Engineer: The target is a bacterial DUF5615 family PIN-like protein: MKILLDHNLDRRLKNSLSDFECWTTQEMGWSNAQNGELLSLAEVEGFAVLLTADANIKAQQNLSGRLISVLVLRALNNRLVTHIEMLEDVRSELSKIRKGEVVEIFHR

The starting antibody Fv is: VH: EVQLVESGGGLVRPGRSLRLSCTVSGFAFYYYPMSWVRQAPGKGLEWISFINNKKNGYTKEYAASVKGRFTISRDDSKNIAYLQMNSLKTEDTAVYYCTRVVPTTNDPDEAGWFNVWGQGTTVTVSS VL: DIQMTQSPSSLSASVGDRVTITCRTSQDISNKLAWYQQKPGKAPKLLIFDADDLLTGVPSRFSGSGSGTVFTLTISSLQPEDFAAYYCQQYYIFPATFGQGTRLEIK

The predicted pose of the binder on its target:
């Protein structure tokens, strides 16, 4: 499963997801792509899931018919340590997420 | 899979012209700037040309060693980048690599790095 | 134009060694530096961008550091496949420029 970390996440989070093929928008050159274009770019390069902290993506984008899914991290802050604490839940959702789905994961 | 395939290299006499092509597949070509980088036999790498994407006006940059003689272009509908090389000199003898450029920030002065390379095509300029 | 000077120009080392390659720039380039590996007869491949950000798929024994005018590439435990040429490249300003290269050879 090929995962893309959105640029609103700390790039170092990929080091805690080494069990997956995990890439950053920075290394792809997509840091300035808006969500619709970002999703389309990611689909062409075979990404299955976008991991993001953008709480607005569910309201902004219709993923029906898309090959890529989105996991949204919802927390009181977006620090690396906070997102690392959520990774057990992220792994659980990755095992069951379906194409074109937007799933939100809440930190306690 | 992401691929860049260069073609059009060969043996030519000084003063002649060649056109190199770079055919791309497996990524959204329209999004990425493209560059040509060359390597003379036994030497290091030399960046020679850059073309931006359509959104940034297809702006072009050239190394001083080729400016006025080489022209970079692209056809987004065909997924091809080109390097037209005129007035070739013996010092243009090199392997020519097509590269995918990672777009930098909004600073038009930044050159970017090269995250995908083709296998190269060889140009030999000899009398 | 920004001149890039690598040191050493060549290096002999054994499998398991820690090696460090230095890239010096003629002016401050912030963190706008990339490192490439090139094996004989092959195209270069990107290892590191933004001075210290390791490209996905590159082994963790590779690391980069520095900012401003002095940058290093470190291989923490040299493997047989690491014997290659290494190049730094600045992208702070056009024209993009490369260091002259460092050839890493087996001892």
């Amino acid at each position: 499963m090929k995962i893309l970390l959105d640029h609103n996440l700390d790039r170092r989070l990929k080091n805690s997801l080494s069990d997956f093929e995990c890439w950053t928008t920075q290394e792809m050159g997509w840091s300035n792509a808006q969500n619709g274009e970002l999703l389309s770019l990611a689909e062409v390069e075979g990404f299955a899931v976008l991991l993001t902290a953008d709480a607005n993506i569910k309201a902004q984008q219709n993923l029906s018919g898309r090959l890529i899914s989105v996991l949204v991290l919802r927390a009181l802050n977006n620090r690396l340590v906070t997102h690392i604490e959520m990774l057990e839940d992220v792994r659980s959702e990755l095992s069951k997420i379906r194409k074109g789905e937007v799933v939100e994961i809440f930190h306690r | 899979e992401v691929q860049l395939v260069e073609s059009g290299g060969g043996l030519v006499r000084p003063g002649r012209s060649l056109r190199l092509s770079c055919t791309v597949s497996g990524f959204a070509f329209y999004y990425y700037p493209m560059s040509w980088v060359r390597q003379a036999p036994g030497k290091g790498l030399e960046w020679i040309s850059f073309i931006n994407n359509k959104k940034n006006g297809y702006t072009k940059e050239y190394a001083a060693s080729v400016k006025g003689r080489f022209t970079i272009s692209r056809d987004d509908s065909k997924n091809i980048a080109y390097l037209q090389m005129n007035s070739l000199k013996t010092e243009d003898t090199a392997v020519y690599y097509c590269t995918r450029v990672v777009p930098t920030t909004n600073d038009p002065d930044e050159a970017g790095w090269f995250n995908v390379w083709g296998q190269g095509t060889t140009v030999t300029v000899s009398s | 134009d920004i001149q890039m000077t690598q040191s050493p120009s060549s290096l002999s080392a054994s499998v398991g060694d820690r090696v460090t390659i230095t890239c010096r720039t003629s002016q401050d380039i912030s963190n706008k530096l990339a490192w490439y590996q090139q094996k004989p007869g092959k195209a270069p491949k990107l290892l590191i961008f933004d001075a210290d950000d390791l490209l996905t798929g590159v082994p963790s024994r590779f690391s980069g550091s520095g900012s401003g005018t002095v940058f290093t590439l470190t291989i923490s435990s040299l493997q047989p496949e690491d014997f290659a040429a290494y190049y730094c490249q600045q992208y702070y300003i056009f024209p993009a420029t490369f260091g002259q290269g460092t050839r890493l050879e087996i001892k």

Analyst: All structures and binding changes here are computational predictions, not experimental observations.

Engineer: Numbering each chain sequentially, what do VH Tyr31→His, VL Asp50→Arg and VL Asp53→Tyr do? The tyrosine touches target Gly29, Trp30, Glu37 and Leu41; both aspartates form salt bridges with target Arg11.

Analyst: Predicted binding is much weaker, with no reliable pose. Removing both acids and placing a positive charge near target Arg11 probably contributes.

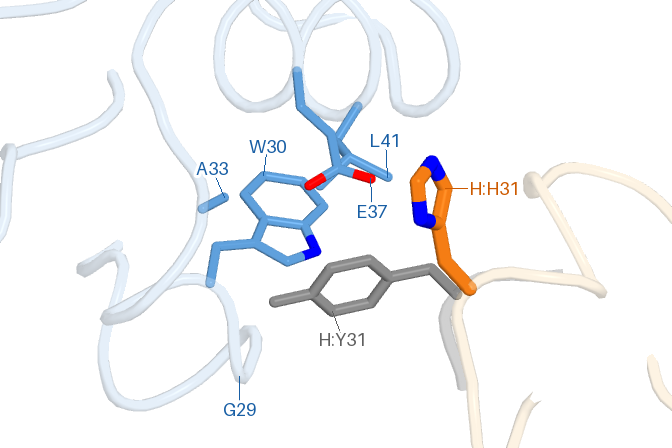
VH Tyr31→His overlaid on the parent pose, old side chain gray and new orange, with target Gly29, Trp30, Glu37 and Leu41 blue. In every panel, a dashed line is a polar contact in that particular model; a bond that most other predictions lack is treated as absent in the text.

Engineer: What about VH Tyr32→Trp and Arg100→Tyr? The original tyrosine hydrogen-bonds to target Trp30 and the Met28 backbone; the arginine pairs with target Glu45.

Analyst: This mutant ranks far worse, and its placement is uncertain. Lost charge pairing or crowding by tryptophan could be responsible.

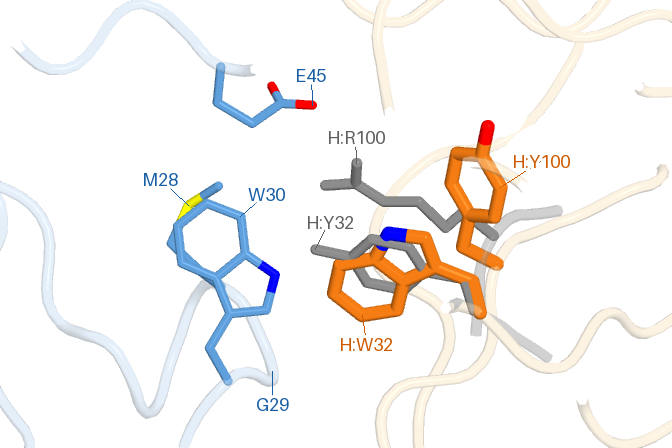
VH Tyr32→Trp and Arg100→Tyr with target Met28, Trp30 and Glu45.

Engineer: And VH Tyr30→Phe with Thr105→Ser? The tyrosine hydrogen-bonds to target Glu37; the threonine grazes target Asn32.

Analyst: They are predicted to weaken binding. Serine still grazes, but phenylalanine cannot make the hydrogen bond, and VH Phe27 loses contact with target Glu45. The missing hydroxyl is the likelier cause.

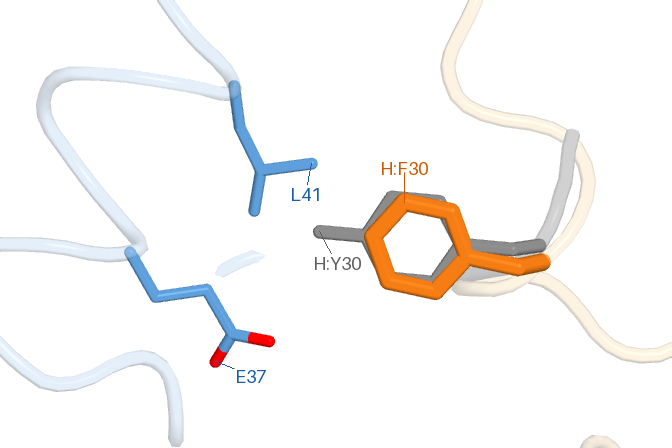
VH Tyr30→Phe with target Glu37 and Leu41.

Engineer: How about VL Asp50→Glu and Thr56→Leu? The aspartate pairs with target Arg11; the threonine hydrogen-bonds to target Lys14, Glu27 and the Cys22 backbone, and rests against Trp23.

Analyst: Predicted binding is far weaker. Glutamate finds no stable partner, leucine keeps packing and a backbone bond but loses the side-chain hydrogen bonds, and VH Asn115 releases target Glu27. This polar site probably needs a hydroxyl.

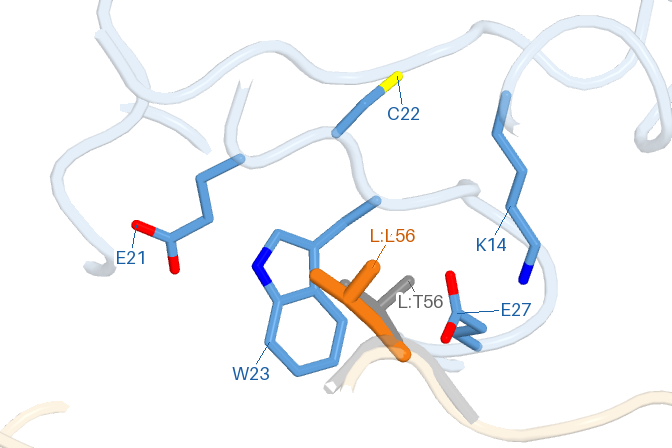
VL Thr56→Leu with target Lys14, Cys22, Trp23 and Glu27.

Engineer: And VH Tyr31→Val with VL Leu55→Arg? The tyrosine lies against target Trp30, Glu37 and Leu41, the leucine against target Glu27.

Analyst: The pair is predicted to be very harmful. Both new residues only skim the target, and VH Tyr30, VH Asn115 and VL Phe49 lose contacts. Valine is probably too short to replace the ring.

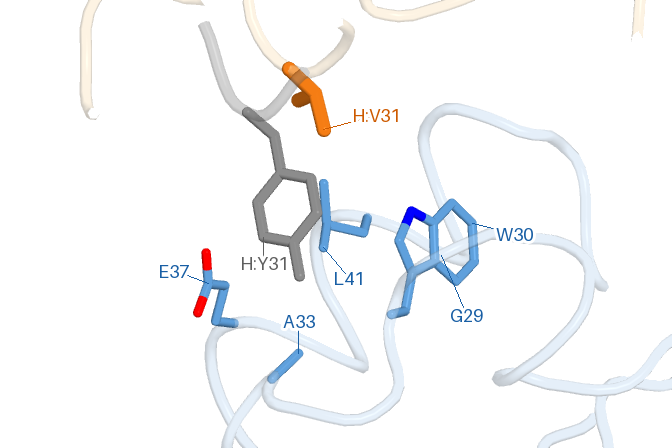
VH Tyr31→Val with target Trp30, Glu37 and Leu41.

Engineer: What of VL Asp50→Thr and Leu55→Ile, where the originals contact target Arg11 and Glu27 respectively?

Analyst: They are predicted to be harmless, but the parent sequence stays. Threonine has no stable contact, and isoleucine brushes target Lys14 and Glu27. This salt bridge seems dispensable, perhaps because VL Asp53 also pairs with target Arg11.

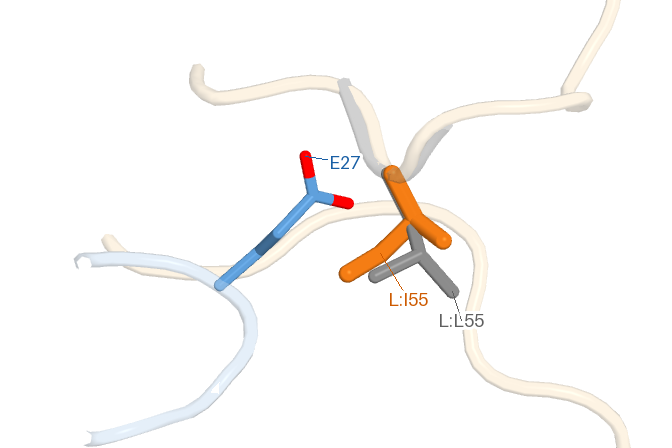
VL Leu55→Ile with target Glu27.

Engineer: And VH Trp113→Tyr with VL Leu55→Arg? The tryptophan grazes target Gln26; the leucine meets target Glu27.

Analyst: The mutant ranks about the same and is not kept. Arginine lies against target Trp23 and VH Asn106 hydrogen-bonds to target Asn32, while VL Phe49 leaves target Gln26. Gains and losses may cancel.

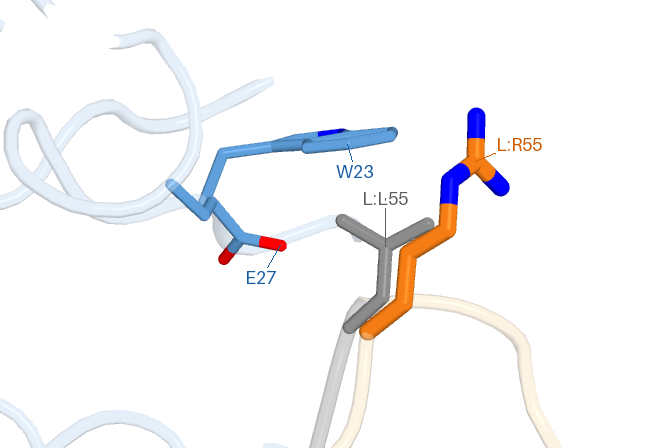
VL Leu55→Arg with target Trp23 and Glu27.

Engineer: What about VH Ala28→Pro and VL Thr56→Ser? The alanine skims target Leu41 and Val44; the threonine bonds to target Lys14, Cys22 and Glu27.

Analyst: Predicted binding is weaker. Yet proline packs more closely and serine keeps threonine's interactions, so the contacts do not explain it.

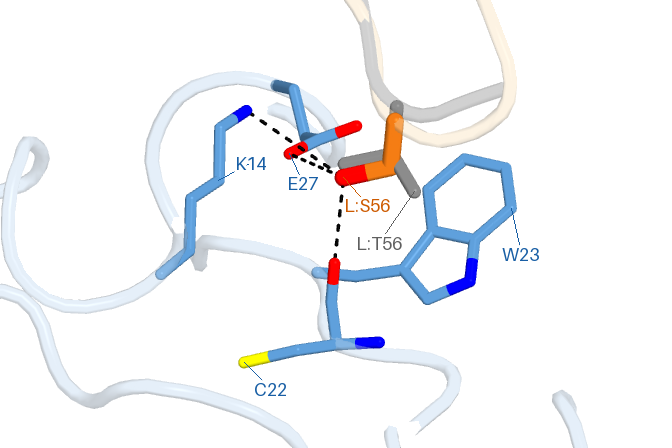
VL Thr56→Ser with target Lys14, Cys22, Trp23 and Glu27.

Engineer: And VH Tyr31→Glu, VL Asp53→Asn and VL Thr56→Ile? The originals engage the target around Trp30, Arg11 and Glu27 respectively.

Analyst: This ranks far worse, without a dependable pose. Losing a ring, a charge and a hydroxyl plausibly undermines all three sites.

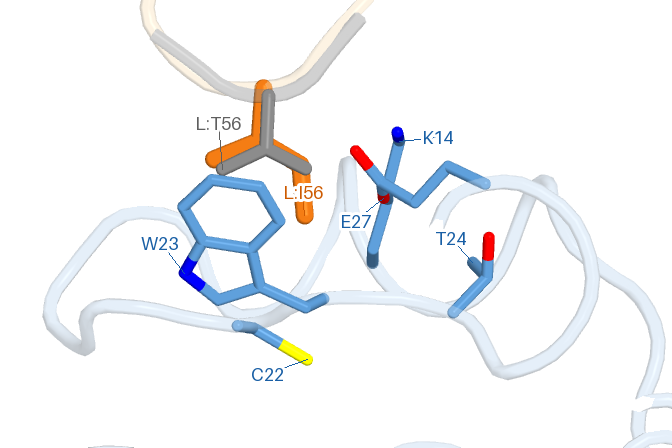
VL Thr56→Ile overlaid on the parent pose, with target Lys14, Cys22, Trp23 and Glu27.

Engineer: How about VH Asn106→Ser and Gly112→Val? The asparagine brushes target Asn32; the glycine has no stable contact.

Analyst: They are predicted to be harmful. Neither new residue holds the target, although VH Val102 gains contact with target Gly29. Valine replacing glycine might strain the loop, but the contacts give no clear reason.

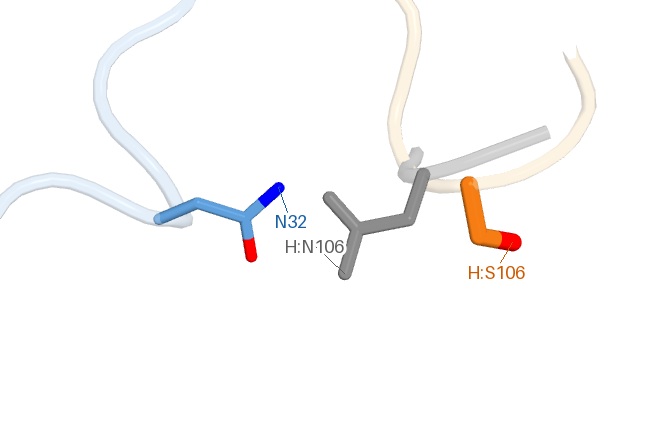
VH Asn106→Ser with target Asn32.

Engineer: And VH Arg100→Ala with Trp113→Arg? The original arginine pairs with target Glu45; the tryptophan grazes target Gln26.

Analyst: Predicted binding is much weaker, and the pose is unresolved. Alanine cannot form the salt bridge, and an arginine elsewhere apparently does not compensate.

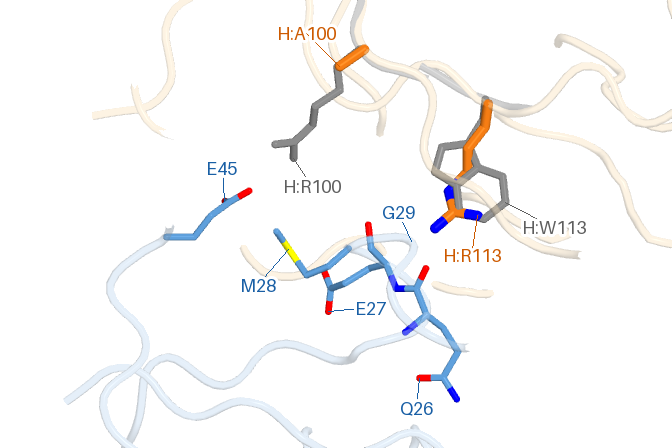
VH Arg100→Ala and Trp113→Arg overlaid on the parent pose, with target Gln26, Glu27 and Glu45.

Engineer: What of VH Trp113→Phe with VL Leu55→Arg? Again, the originals graze target Gln26 and meet target Glu27 respectively.

Analyst: This ranks better and becomes the parent sequence. Arginine lies against target Trp23, possibly a cation–aromatic attraction. VH Val102 meets target Met28, and VH Asn106 bonds to target Asn32. Phenylalanine only skims target Gln26 and Glu27, yet it alone distinguishes this from the VH Tyr113 mutant. It may help by letting VL Phe49 stay against target Gln26.

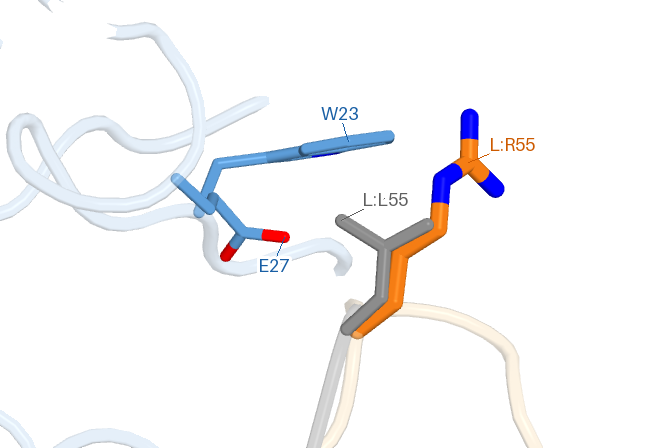
VL Leu55→Arg with target Trp23 and Glu27.

Engineer: And VL Leu54→Phe with Arg55→Gly? The leucine's backbone bonds to target Lys14; the arginine touches target Trp23.

Analyst: They are predicted to weaken binding. Phenylalanine keeps the bond and adds packing against target Lys14 and Asn15, but glycine loses target Trp23, and VL Thr56 loses its bond to target Lys14. A looser loop may outweigh the added packing.

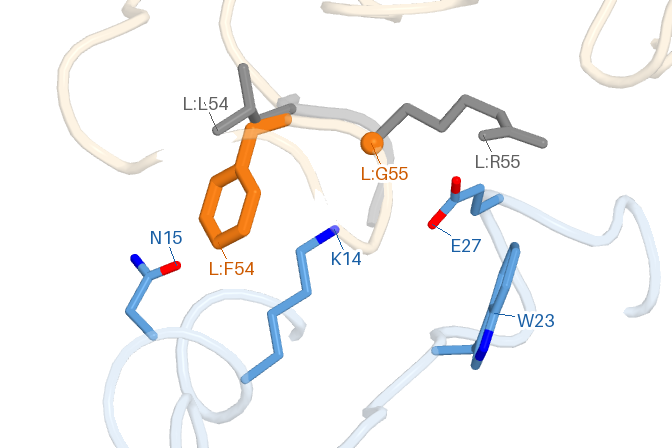
VL Leu54→Phe and Arg55→Gly with target Lys14, Asn15, Trp23 and Glu27.

Engineer: What about VH Tyr32→His and Asn106→Ser? The tyrosine hydrogen-bonds to target Met28 and Trp30, the asparagine to target Asn32.

Analyst: Predicted binding is stronger, and both join the parent sequence. Histidine keeps the bond and packing with target Trp30. However, bonds to target Met28, Gly29 and Asn32 disappear, as does packing against Gln26, so the contacts leave the gain unexplained.

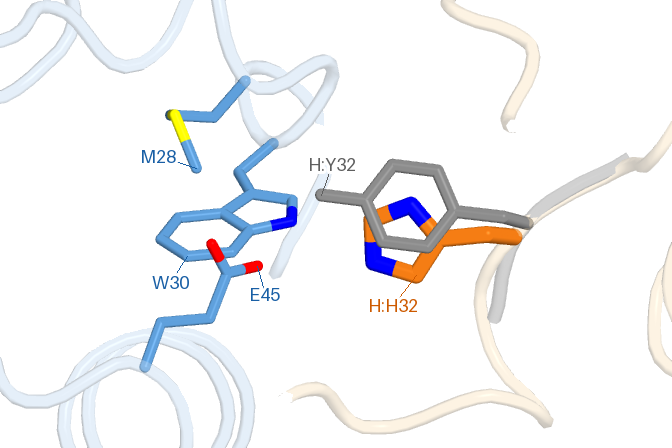
VH Tyr32→His with target Met28, Trp30 and Glu45.

Engineer: And VH Ala28→Leu, Asp107→Pro and Gly112→Ala? The original alanine skims target Leu41 and Val44; the others have no stable contact.

Analyst: Together they are predicted to be helpful and are carried forward. Leucine nestles against target Ser40, Leu41 and Val44, and VH Tyr31 bonds to the target Ala33 backbone, though VH His32 loses its packing. Leucine probably covers this largely hydrophobic patch better, while proline and alanine, still without stable contacts, may stiffen their loop. Their contributions cannot be separated.

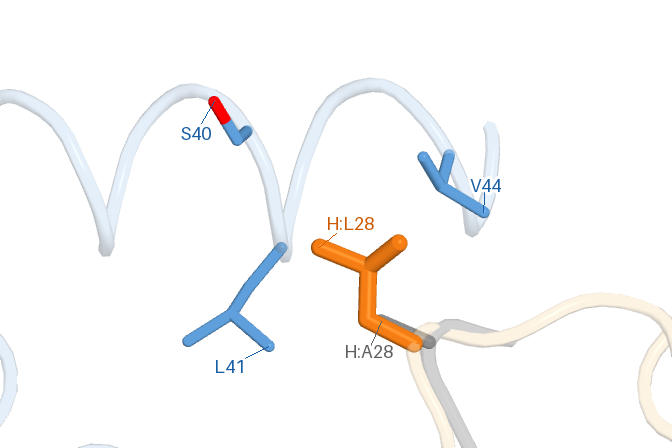
VH Ala28→Leu with target Ser40, Leu41 and Val44.

Engineer: How about VH His32→Ile, VH Asn115→Gln and VL Arg55→Ile? The originals respectively bond to target Trp30, bond to the target Glu27 backbone and touch target Trp23.

Analyst: The mutant ranks far worse. Glutamine keeps its bond and reaches target Met28, but both isoleucines make only glancing contact. Target Glu37 trades VH Tyr30 for a salt bridge with VH Lys55. Loosening the hold on both target tryptophans is a likely cause.

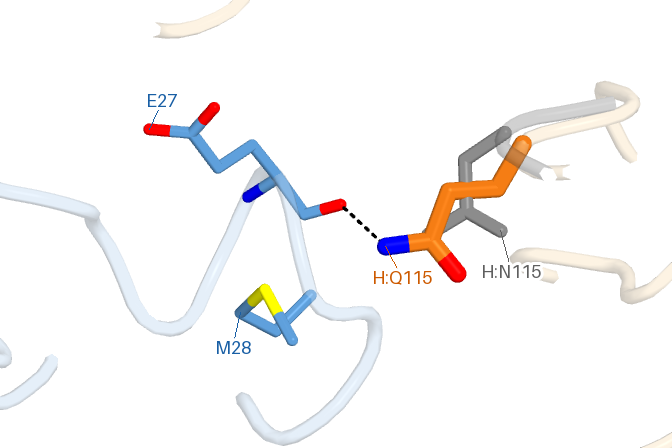
VH Asn115→Gln with target Glu27 and Met28.

Engineer: And VH Arg100→Gln with VL Asp50→Lys? The originals pair with target Glu45 and Arg11 respectively.

Analyst: Predicted binding is far weaker, with no trustworthy pose. Neither replacement can make those salt bridges, and lysine may repel target Arg11.

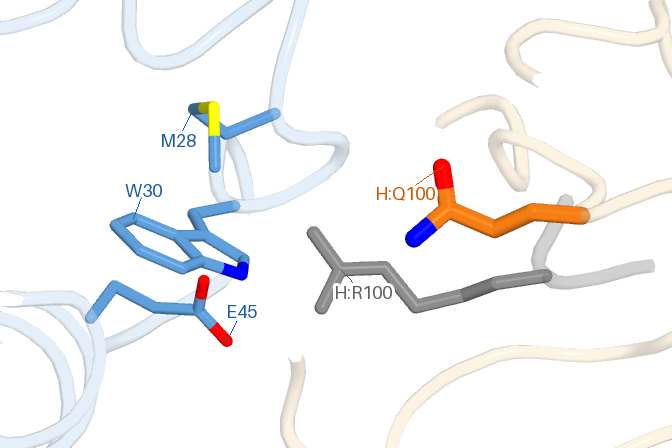
VH Arg100→Gln with target Met28, Trp30 and Glu45.

Engineer: Which design ranks best overall?

Analyst: It carries VH Ala28→Leu, Tyr32→His, Asn106→Ser, Asp107→Pro, Gly112→Ala and Trp113→Phe, plus VL Leu55→Arg. Its predicted binding is far stronger than the starting design's, with a confidently modelled interface. Its sequence is: VH: EVQLVESGGGLVRPGRSLRLSCTVSGFLFYYHPMSWVRQAPGKGLEWISFINNKKNGYTKEYAASVKGRFTISRDDSKNIAYLQMNSLKTEDTAVYYCTRVVPTTSPPDEAAFFNVWGQGTTVTVSS VL: DIQMTQSPSSLSASVGDRVTITCRTSQDISNKLAWYQQKPGKAPKLLIFDADDLRTGVPSRFSGSGSGTVFTLTISSLQPEDFAAYYCQQYYIFPATFGQGTRLEIK

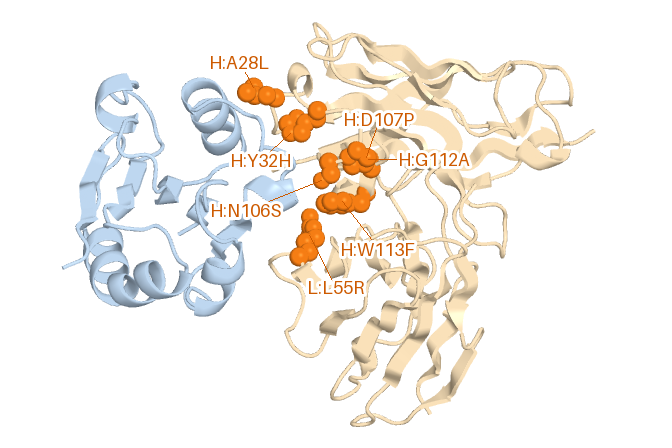
The final complex, target pale blue and binder pale orange, with substituted side chains as orange spheres.

Engineer: What does this target want from a binder?

Analyst: On VH, the predictions favor hydrophobic Leu28 against target Leu41 and Val44, the Tyr30 hydroxyl for target Glu37, and aromatic Tyr31 and hydrogen-bonding His32 around target Trp30. They also favor positive VH Arg100 opposite target Glu45, and phenylalanine over tyrosine at VH position 113.

On VL, they favor acidic Asp53 near target Arg11, Arg55 against target Trp23, and Thr56 bonding to target Lys14, Cys22 and Glu27.

They disfavor positive charge at VL position 50 and replacing VH Tyr31, VH Arg100 or VL Thr56. Because the substitutions come in groups, most of these individual preferences remain inferences.